Interviewer: The target is the ascorbate-specific PTS system EIIA component from Bacillales, possibly just one domain of it: MNRRVLEKQAILLDVTAKDWEHAVRICGEILVKTGKVDPTYVDAMIRNIHELGPYILIAPGVAMPHARPEDGVIQEGISVVVLKEEVAFKPGKEFKVLIGLAALNSESHIDILQKIAEVICKEDSIERLENATGYEEILHLFNEKEE

The starting minibinder has 77 residues: NDPESKESRRELKKLMKELREEIKDIEFQKAVFEAELSSEDDDEDEWVIEQLEWQIKFNKLIIEILKKYLKKLEAEQ

Co-folded model of the target and the binder:
């Protein structure tokens, strides 16, 4: 993959959130700020969780909020938020890391999903994300090439 | 039998066992989503169907990645 999936402006560390909705909104607003989505996409992310439950938990401690391309995706990209303290959708459904996803089409952007899956599958990577103190480690995890 | 080499083999076997267990768990989760998808009626919300399909696809990607890594570790044994 020649294209970088994550830029440093899309990373926030040591974030305090009141609850899961606040955390998801922060994560989605980064996608707006970096030109990936319209603000309506953020509202759609939150609505999806209210309607469907915590579908966005993709690994222990990791949430990947997203919505449909037609909900306001401008271009593909991700955001990464690491919370200071975990939040919960409900007891037993906690997360400290959010990976916001903007994807234009599941067929044309398989590479971004594969990169996210590769990152979360690496040994100790979730712990490294949760404990990151600088954006450089996060950029390395998301932008490194296949071993 | 070098102690460092023996410890490395133990860690490799432990990692492979953990990977096999994780793959099984994710395969089970994927099968649950597949069963839910096959039980949906024509009247179901299109968004619910799309989310099930997304979950199946993402779990398939994770399984493929973990199996590739497991095969690599098995070759080092």
């Amino acid at each position: 993959m020649n294209r970088r999936v994550l830029e440093k402006q899309a990373i926030l560390l040591d974030v305090t959130a009141k609850d899961w909705e606040h955390a998801v909104r922060i994560c989605g607003e980064i996608l707006v700020k970096t030109g990936k989505v319209d603000p309506t996409y953020v509202d759609a992310m939150i609505r999806n969780i209210h309607e469907l439950g915590p579908y966005i938990l993709i690994a222990p401690g990791v949430a990947m909020p997203h919505a449909r391309p037609e909900d306001g995706v401008i271009q593909e990209g991700i955001s990464v938020v690491v919370l200071k303290e975990e939040v919960a959708f409900k007891p037993g459904k906690e997360f400290k890391v959010l990976i916001g996803l903007a994807a234009l089409n599941s067929e044309s952007h398989i590479d971004i999903l594969q990169k996210i899956a590769e990152v979360i599958c690496k040994e100790d990577s979730i712990e490294r994300l949760e404990n990151a103190t600088g954006y450089e480690e996060i950029l390395h995890l998301f932008n490194e090439k296949e071993e | 039998n070098d102690p460092e080499s023996k410890e490395s083999r133990r860690e490799l076997k432990k990692l492979m066992k953990e990977l096999r267990e994780e793959i099984k768990d994710i395969e089970f989760q994927k099968a649950v989503f597949e069963a839910e998808l096959s039980s949906e009626d024509d009247d179901e919300d299109e968004w619910v169907i799309e989310q099930l399909e997304w979950q199946i696809k993402f779990n398939k990607l994770i399984i493929e990645i973990l199996k590739k890594y497991l095969k690599k570790l098995e070759a080092e044994q």

Where do they meet?

Designer: The binder's second helix lies across target helices and loops, from target N48, L52 and R68, past Y55, M64 and H66, to L113, A117 and C121. All structures and outcomes here are computed, not measured.

Interviewer: With that design as the baseline, how do the binder substitutions V48I and K72I together affect affinity?

Designer: No effect is discernible in the prediction. The binder repositions, and isoleucine 48 rests against target L52, which valine only grazes. Position 72 stays free of any consistent contact.

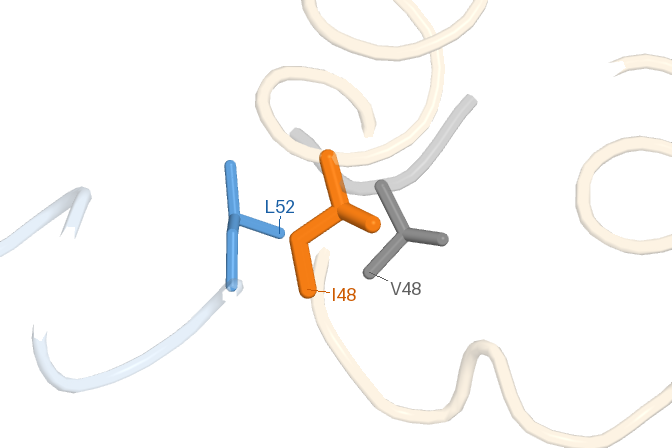
V48I beside target L52, with the old side chain gray, the new one orange and target residues blue. Only one of the repeated predictions is pictured each time, with dashes for its possible hydrogen bonds; the text counts only contacts that most of the models share.

Interviewer: Should V48F be avoided?

Designer: Not necessarily; it's predicted to be neutral. Phenylalanine also sits more fully against target L52. As the binder shifts, its W54 reaches target L113 and its I62 reaches target A117 and I120, but its F58 leaves target M64. Greasy bulk at 48 seems insufficient.

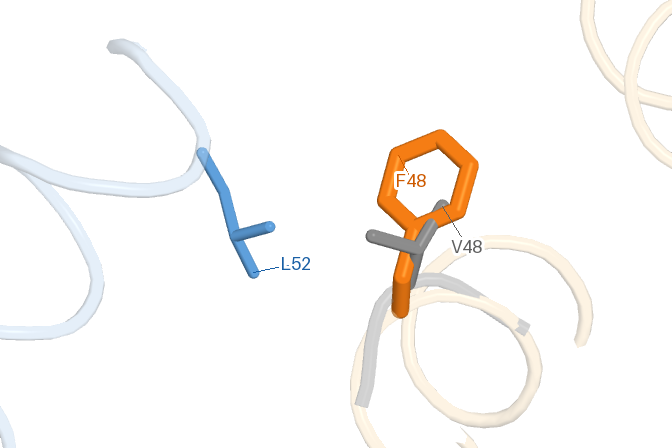
V48F beside target L52.

Interviewer: Does Q55G favour binding or disfavour it?

Designer: Neither, the prediction suggests. Glycine removes the side chain that lies against target Y55, but the variant can't be placed reliably, so its contacts are unknown.

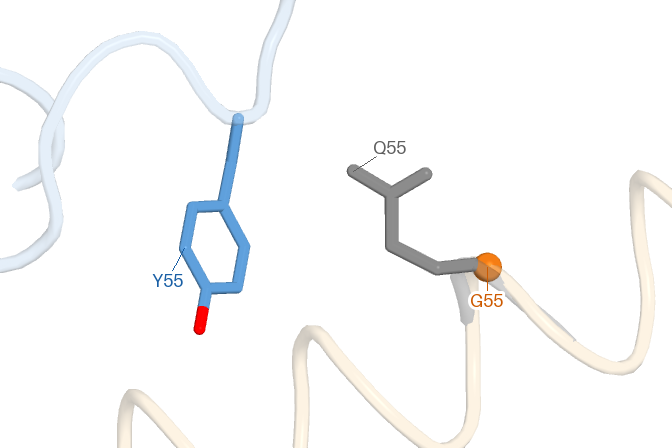
Q55G near target Y55, overlaid on the baseline pose.

Interviewer: Would the K68Q variant outcompete the baseline?

Designer: Plausibly not; they're predicted to be evenly matched. Binder K68 has no regular partner on the target to lose, and the variant's placement is uncertain.

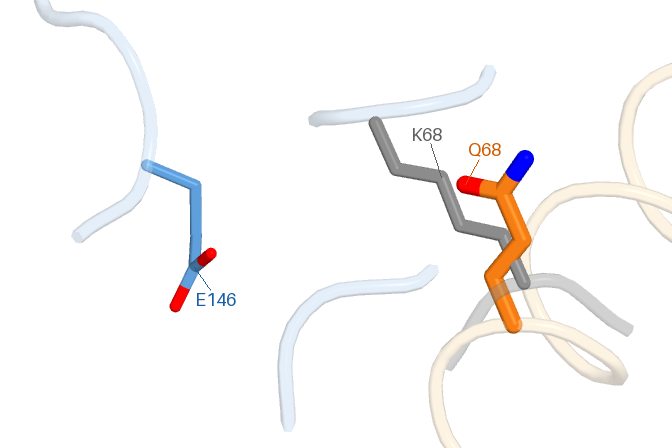
K68Q near target E146.

Interviewer: What does Q51E do to affinity?

Designer: Nothing discernible is predicted. Binder Q51 leans on target L52, and glutamate keeps its shape while adding a charge. Where that charge ends up is unclear, since no trustworthy pose emerges.

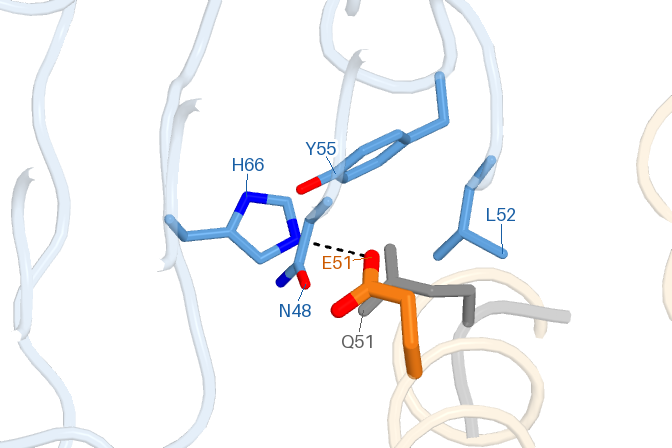
Q51E with target N48, L52, Y55 and H66.

Interviewer: Is E50I something to avoid?

Designer: Not necessarily; predicted binding is about level. Isoleucine removes a negative charge close to target E70 and lies against target R68. The binder moves, with the same gains at W54 and I62 and the same loss at F58 as in V48F. Relieving that repulsion brings no evident net benefit.

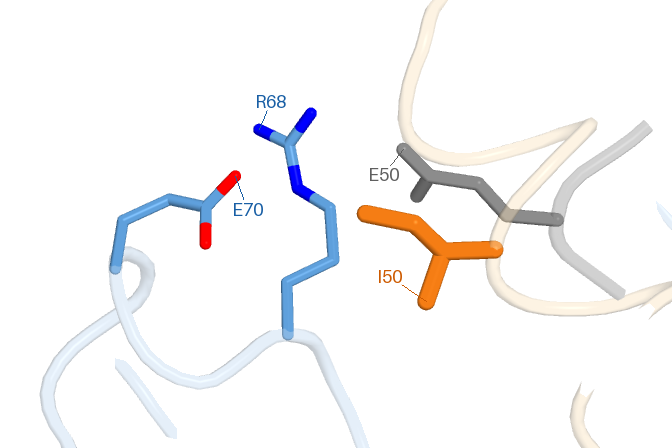
E50I with target R68 and E70.

Interviewer: Does K72E help binding or hinder it?

Designer: Neither, as modelled. Despite the reversed charge, neither side chain holds a contact. The binder shifts, and its W54 and I62 again pick up those extra partners without changing the outcome.

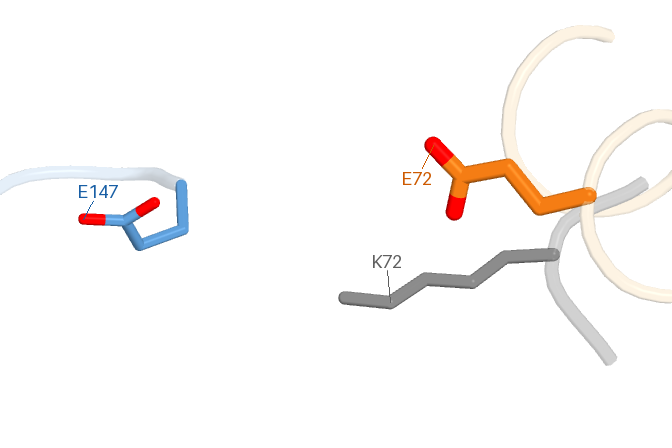
K72E near target E147.

Interviewer: Would a variant with Q55L and I62Q beat the baseline?

Designer: Plausibly not; they look evenly matched in prediction. Leucine keeps the contact with target Y55. Glutamine 62 reaches target C121, whereas isoleucine only brushes target I58. In the altered pose, binder D45 forms a salt bridge with target R68 and binder W54 meets target L113. The two substitutions could be masking each other.

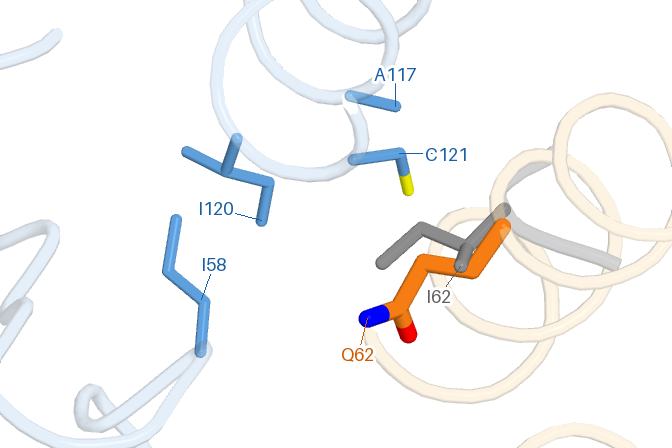
I62Q with target I58, A117, I120 and C121.

Interviewer: Evaluate the effect of L66V on affinity.

Designer: None is discernible computationally. The shorter valine loses leucine's contact with target C121, and a shift brings binder E4 near the like-charged target E123. Both sound unfavourable, so the contacts don't explain the tie.

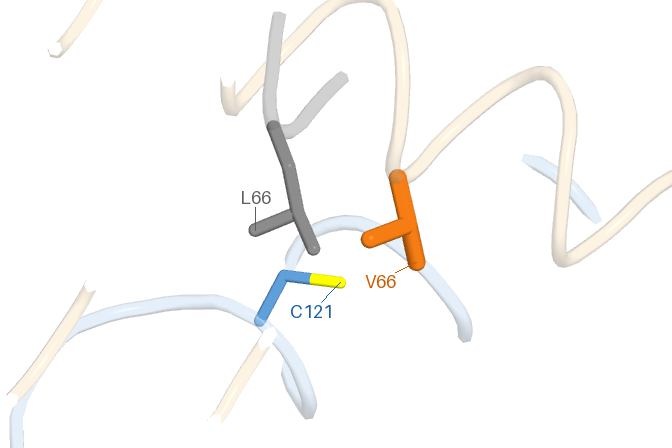
L66V beside target C121.

Interviewer: Should we steer clear of K72L?

Designer: Not necessarily; it's expected to be neutral. This variant's pose is uncertain, but the result fits the other substitutions at 72, where lysine has no lasting contact.

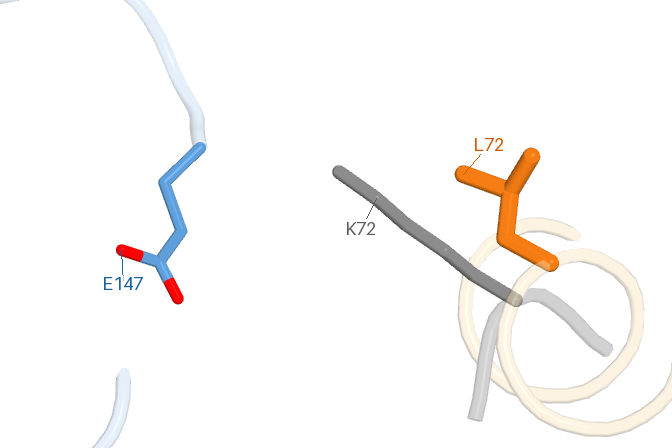
K72L near target E147.

Interviewer: Do W47V and W54N together favour binding or disfavour it?

Designer: They're predicted to disfavour it. In the baseline, binder W47 lies against target N48 and R68, and binder W54 against target H66. The variant has no reliable placement. Losing two broad aromatic surfaces is a likely cause, though I can't apportion the blame.

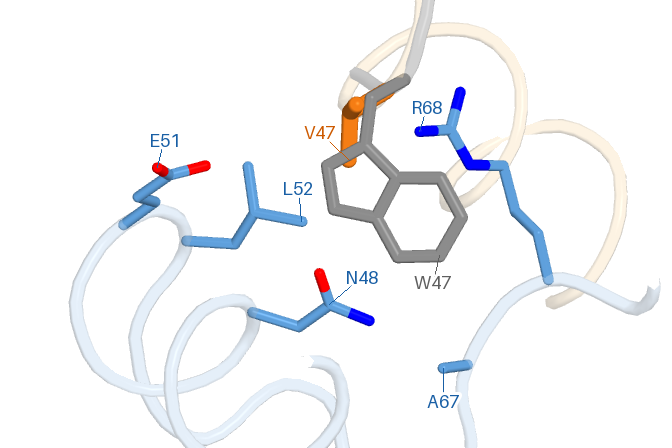
W47V with target N48, E51, L52, A67 and R68, overlaid on the baseline pose.

Interviewer: Would W54G with L61W outcompete the baseline?

Designer: No, by the prediction it would plausibly lose. Glycine removes the ring against target H66, while tryptophan adds bulk where leucine meets target I110 and L113. Again the pose is unresolved. Both of these pairs remove binder W54, which suggests it matters without isolating it.

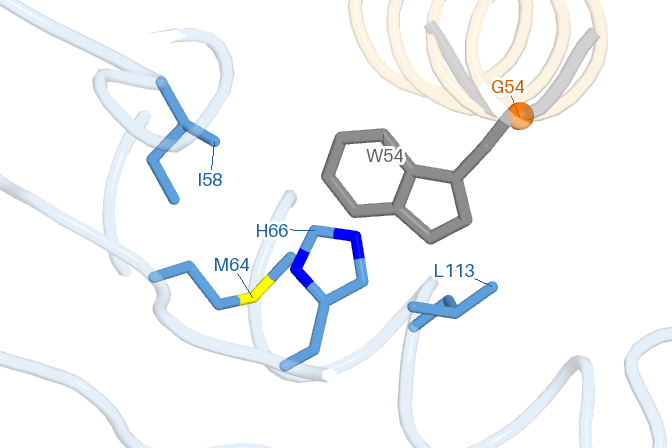
W54G with target I58, M64, H66 and L113, overlaid on the baseline pose.

Interviewer: How does I62M affect affinity?

Designer: Predicted affinity increases, and this becomes the baseline. Isoleucine's light touch on target I58 gives way to methionine against target C121, and as the binder resettles, its W54 gains target L113. The I62Q variant makes both contacts too, so reach alone is probably insufficient. A flexible, nonpolar chain may suit the cysteine's surroundings better than an amide, although Q55L complicates that comparison.

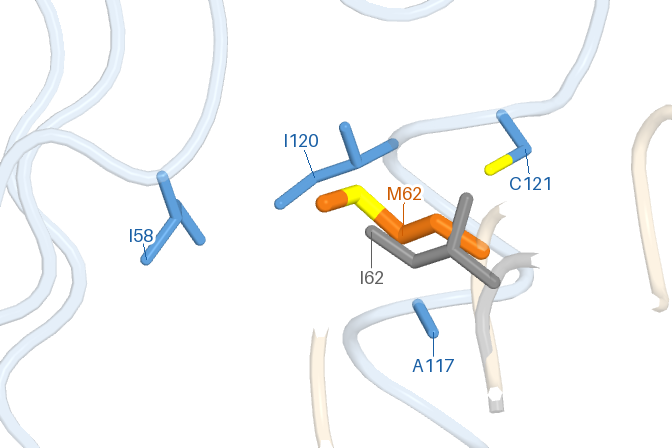
I62M with target I58, A117, I120 and C121.

Interviewer: Should F58P be avoided?

Designer: Yes, predicted binding drops. In this baseline, phenylalanine fills a hydrophobic patch of target I58, M64, L113, I116 and A117. Proline keeps only M64 and L113 of those, adding target H66 and H109. The binder moves, and its W47 loses target N48, L52 and R68. Its first helix gains contacts, including a salt bridge from binder E22 to target K93, but these don't compensate. Proline probably both underfills the patch and distorts the helix.

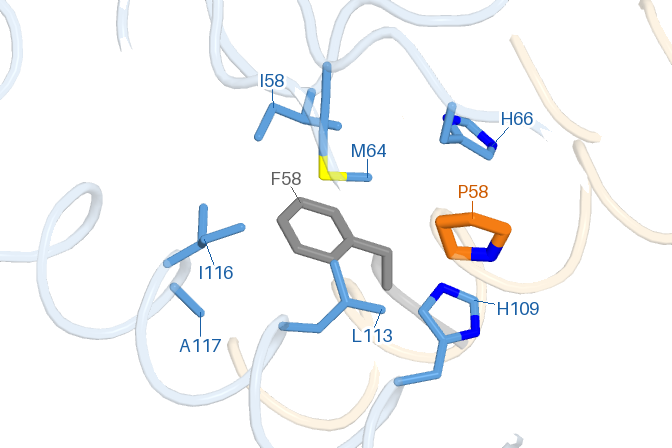
F58P with target I58, M64, H66, H109, L113, I116 and A117.

Interviewer: Are Q55M and K57T together good or bad for binding?

Designer: Good, in the prediction, and both join I62M in the baseline. Methionine stays against target Y55 but gives up glutamine's hydrogen bond to that residue's backbone. Threonine, like lysine, only skims target I110 and L113. Binder E36 gains a hydrogen bond to target Y55, binder L52 settles against the same tyrosine, and binder W54 reaches target H109. Better enclosure of the tyrosine may help, but neither substitution can be credited alone, especially as the earlier glycine and leucine variants at 55 are neutral.

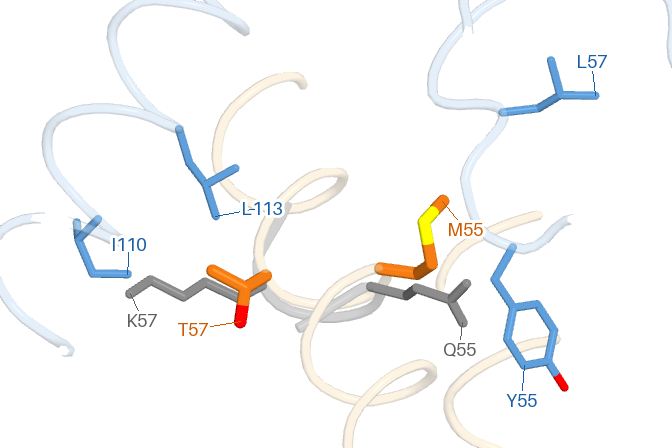
Q55M and K57T with target Y55, L57, I110 and L113.

Interviewer: Would the E11R variant outcompete that baseline?

Designer: Plausibly not; the modelled contest is even. This first-helix position doesn't engage the target with either charge. Binder Q51 loses a contact with target Y55, at no apparent cost.

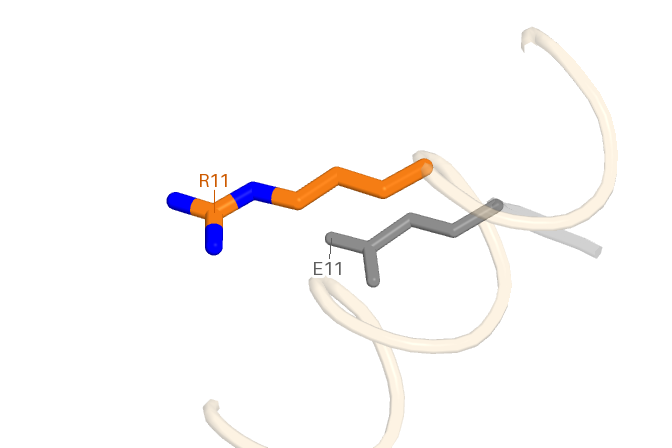
E11R, with no target residue close enough to draw.

Interviewer: What is the effect of V48K on affinity?

Designer: Affinity is predicted to increase, so it's kept. Lysine preserves valine's contact with target L52 and adds a salt bridge to target E51. Binder F33 gains target L52, binder W47 gains target E51, and binder Q51 hydrogen-bonds to target Y55. Lost are binder E36's hydrogen bond to that tyrosine, binder E50's salt bridge to target R68, and binder W54's contact with target L113. The charge plausibly explains why lysine helps where isoleucine and phenylalanine don't, though those sit on an earlier baseline.

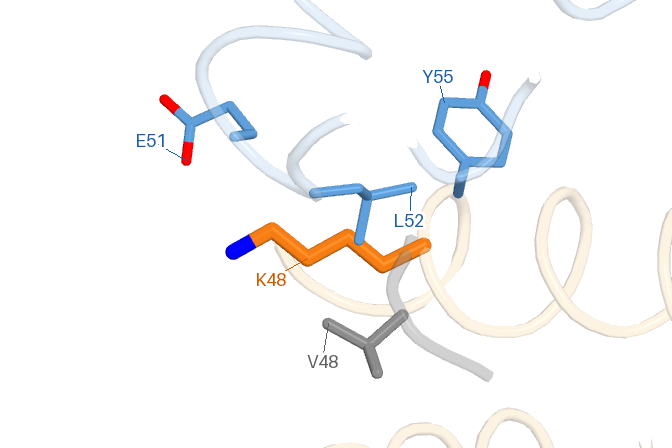
V48K with target E51, L52 and Y55.

Interviewer: Which design comes out best overall?

Designer: The one carrying V48K, Q55M, K57T and I62M. Its predicted binding is far better than the start's, and its interface is modelled with confidence. The sequence is: NDPESKESRRELKKLMKELREEIKDIEFQKAVFEAELSSEDDDEDEWKIEQLEWMITFNKLMIEILKKYLKKLEAEQ

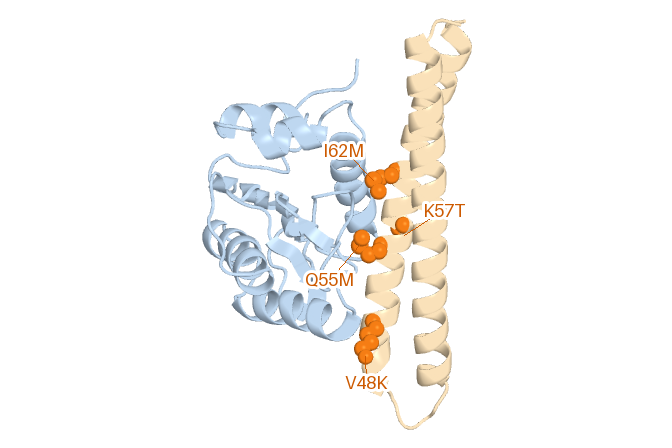
The whole final complex, with the target pale blue, the binder pale orange and side chains that differ from the start as orange spheres.

Interviewer: So what does this target want from a binder?

Designer: The predictions favour a helix with an aromatic core: binder F58 in the hydrophobic patch around target M64 and L113, binder W54 against target H66 and H109, and binder W47 against target N48 and R68. The evidence for the tryptophans comes only from paired substitutions.

At one end, they favour a long, positive side chain at binder 48, lying along target L52 and pairing with target E51. At the other, they favour flexible, nonpolar methionine at binder 62 against target A117 and C121, with binder L61 and I65 along the same target helix. In between, target Y55 takes a hydrogen bond from binder Q51 and nonpolar contact from binder L52 and M55, the methionine being favoured in combination with T57.

They argue against proline at binder 58, shrinking both tryptophans, or removing W54 while enlarging L61. Extra hydrophobic bulk at binder 48, and the substitutions tried at binder 11, 68 and 72, offer no predicted gain.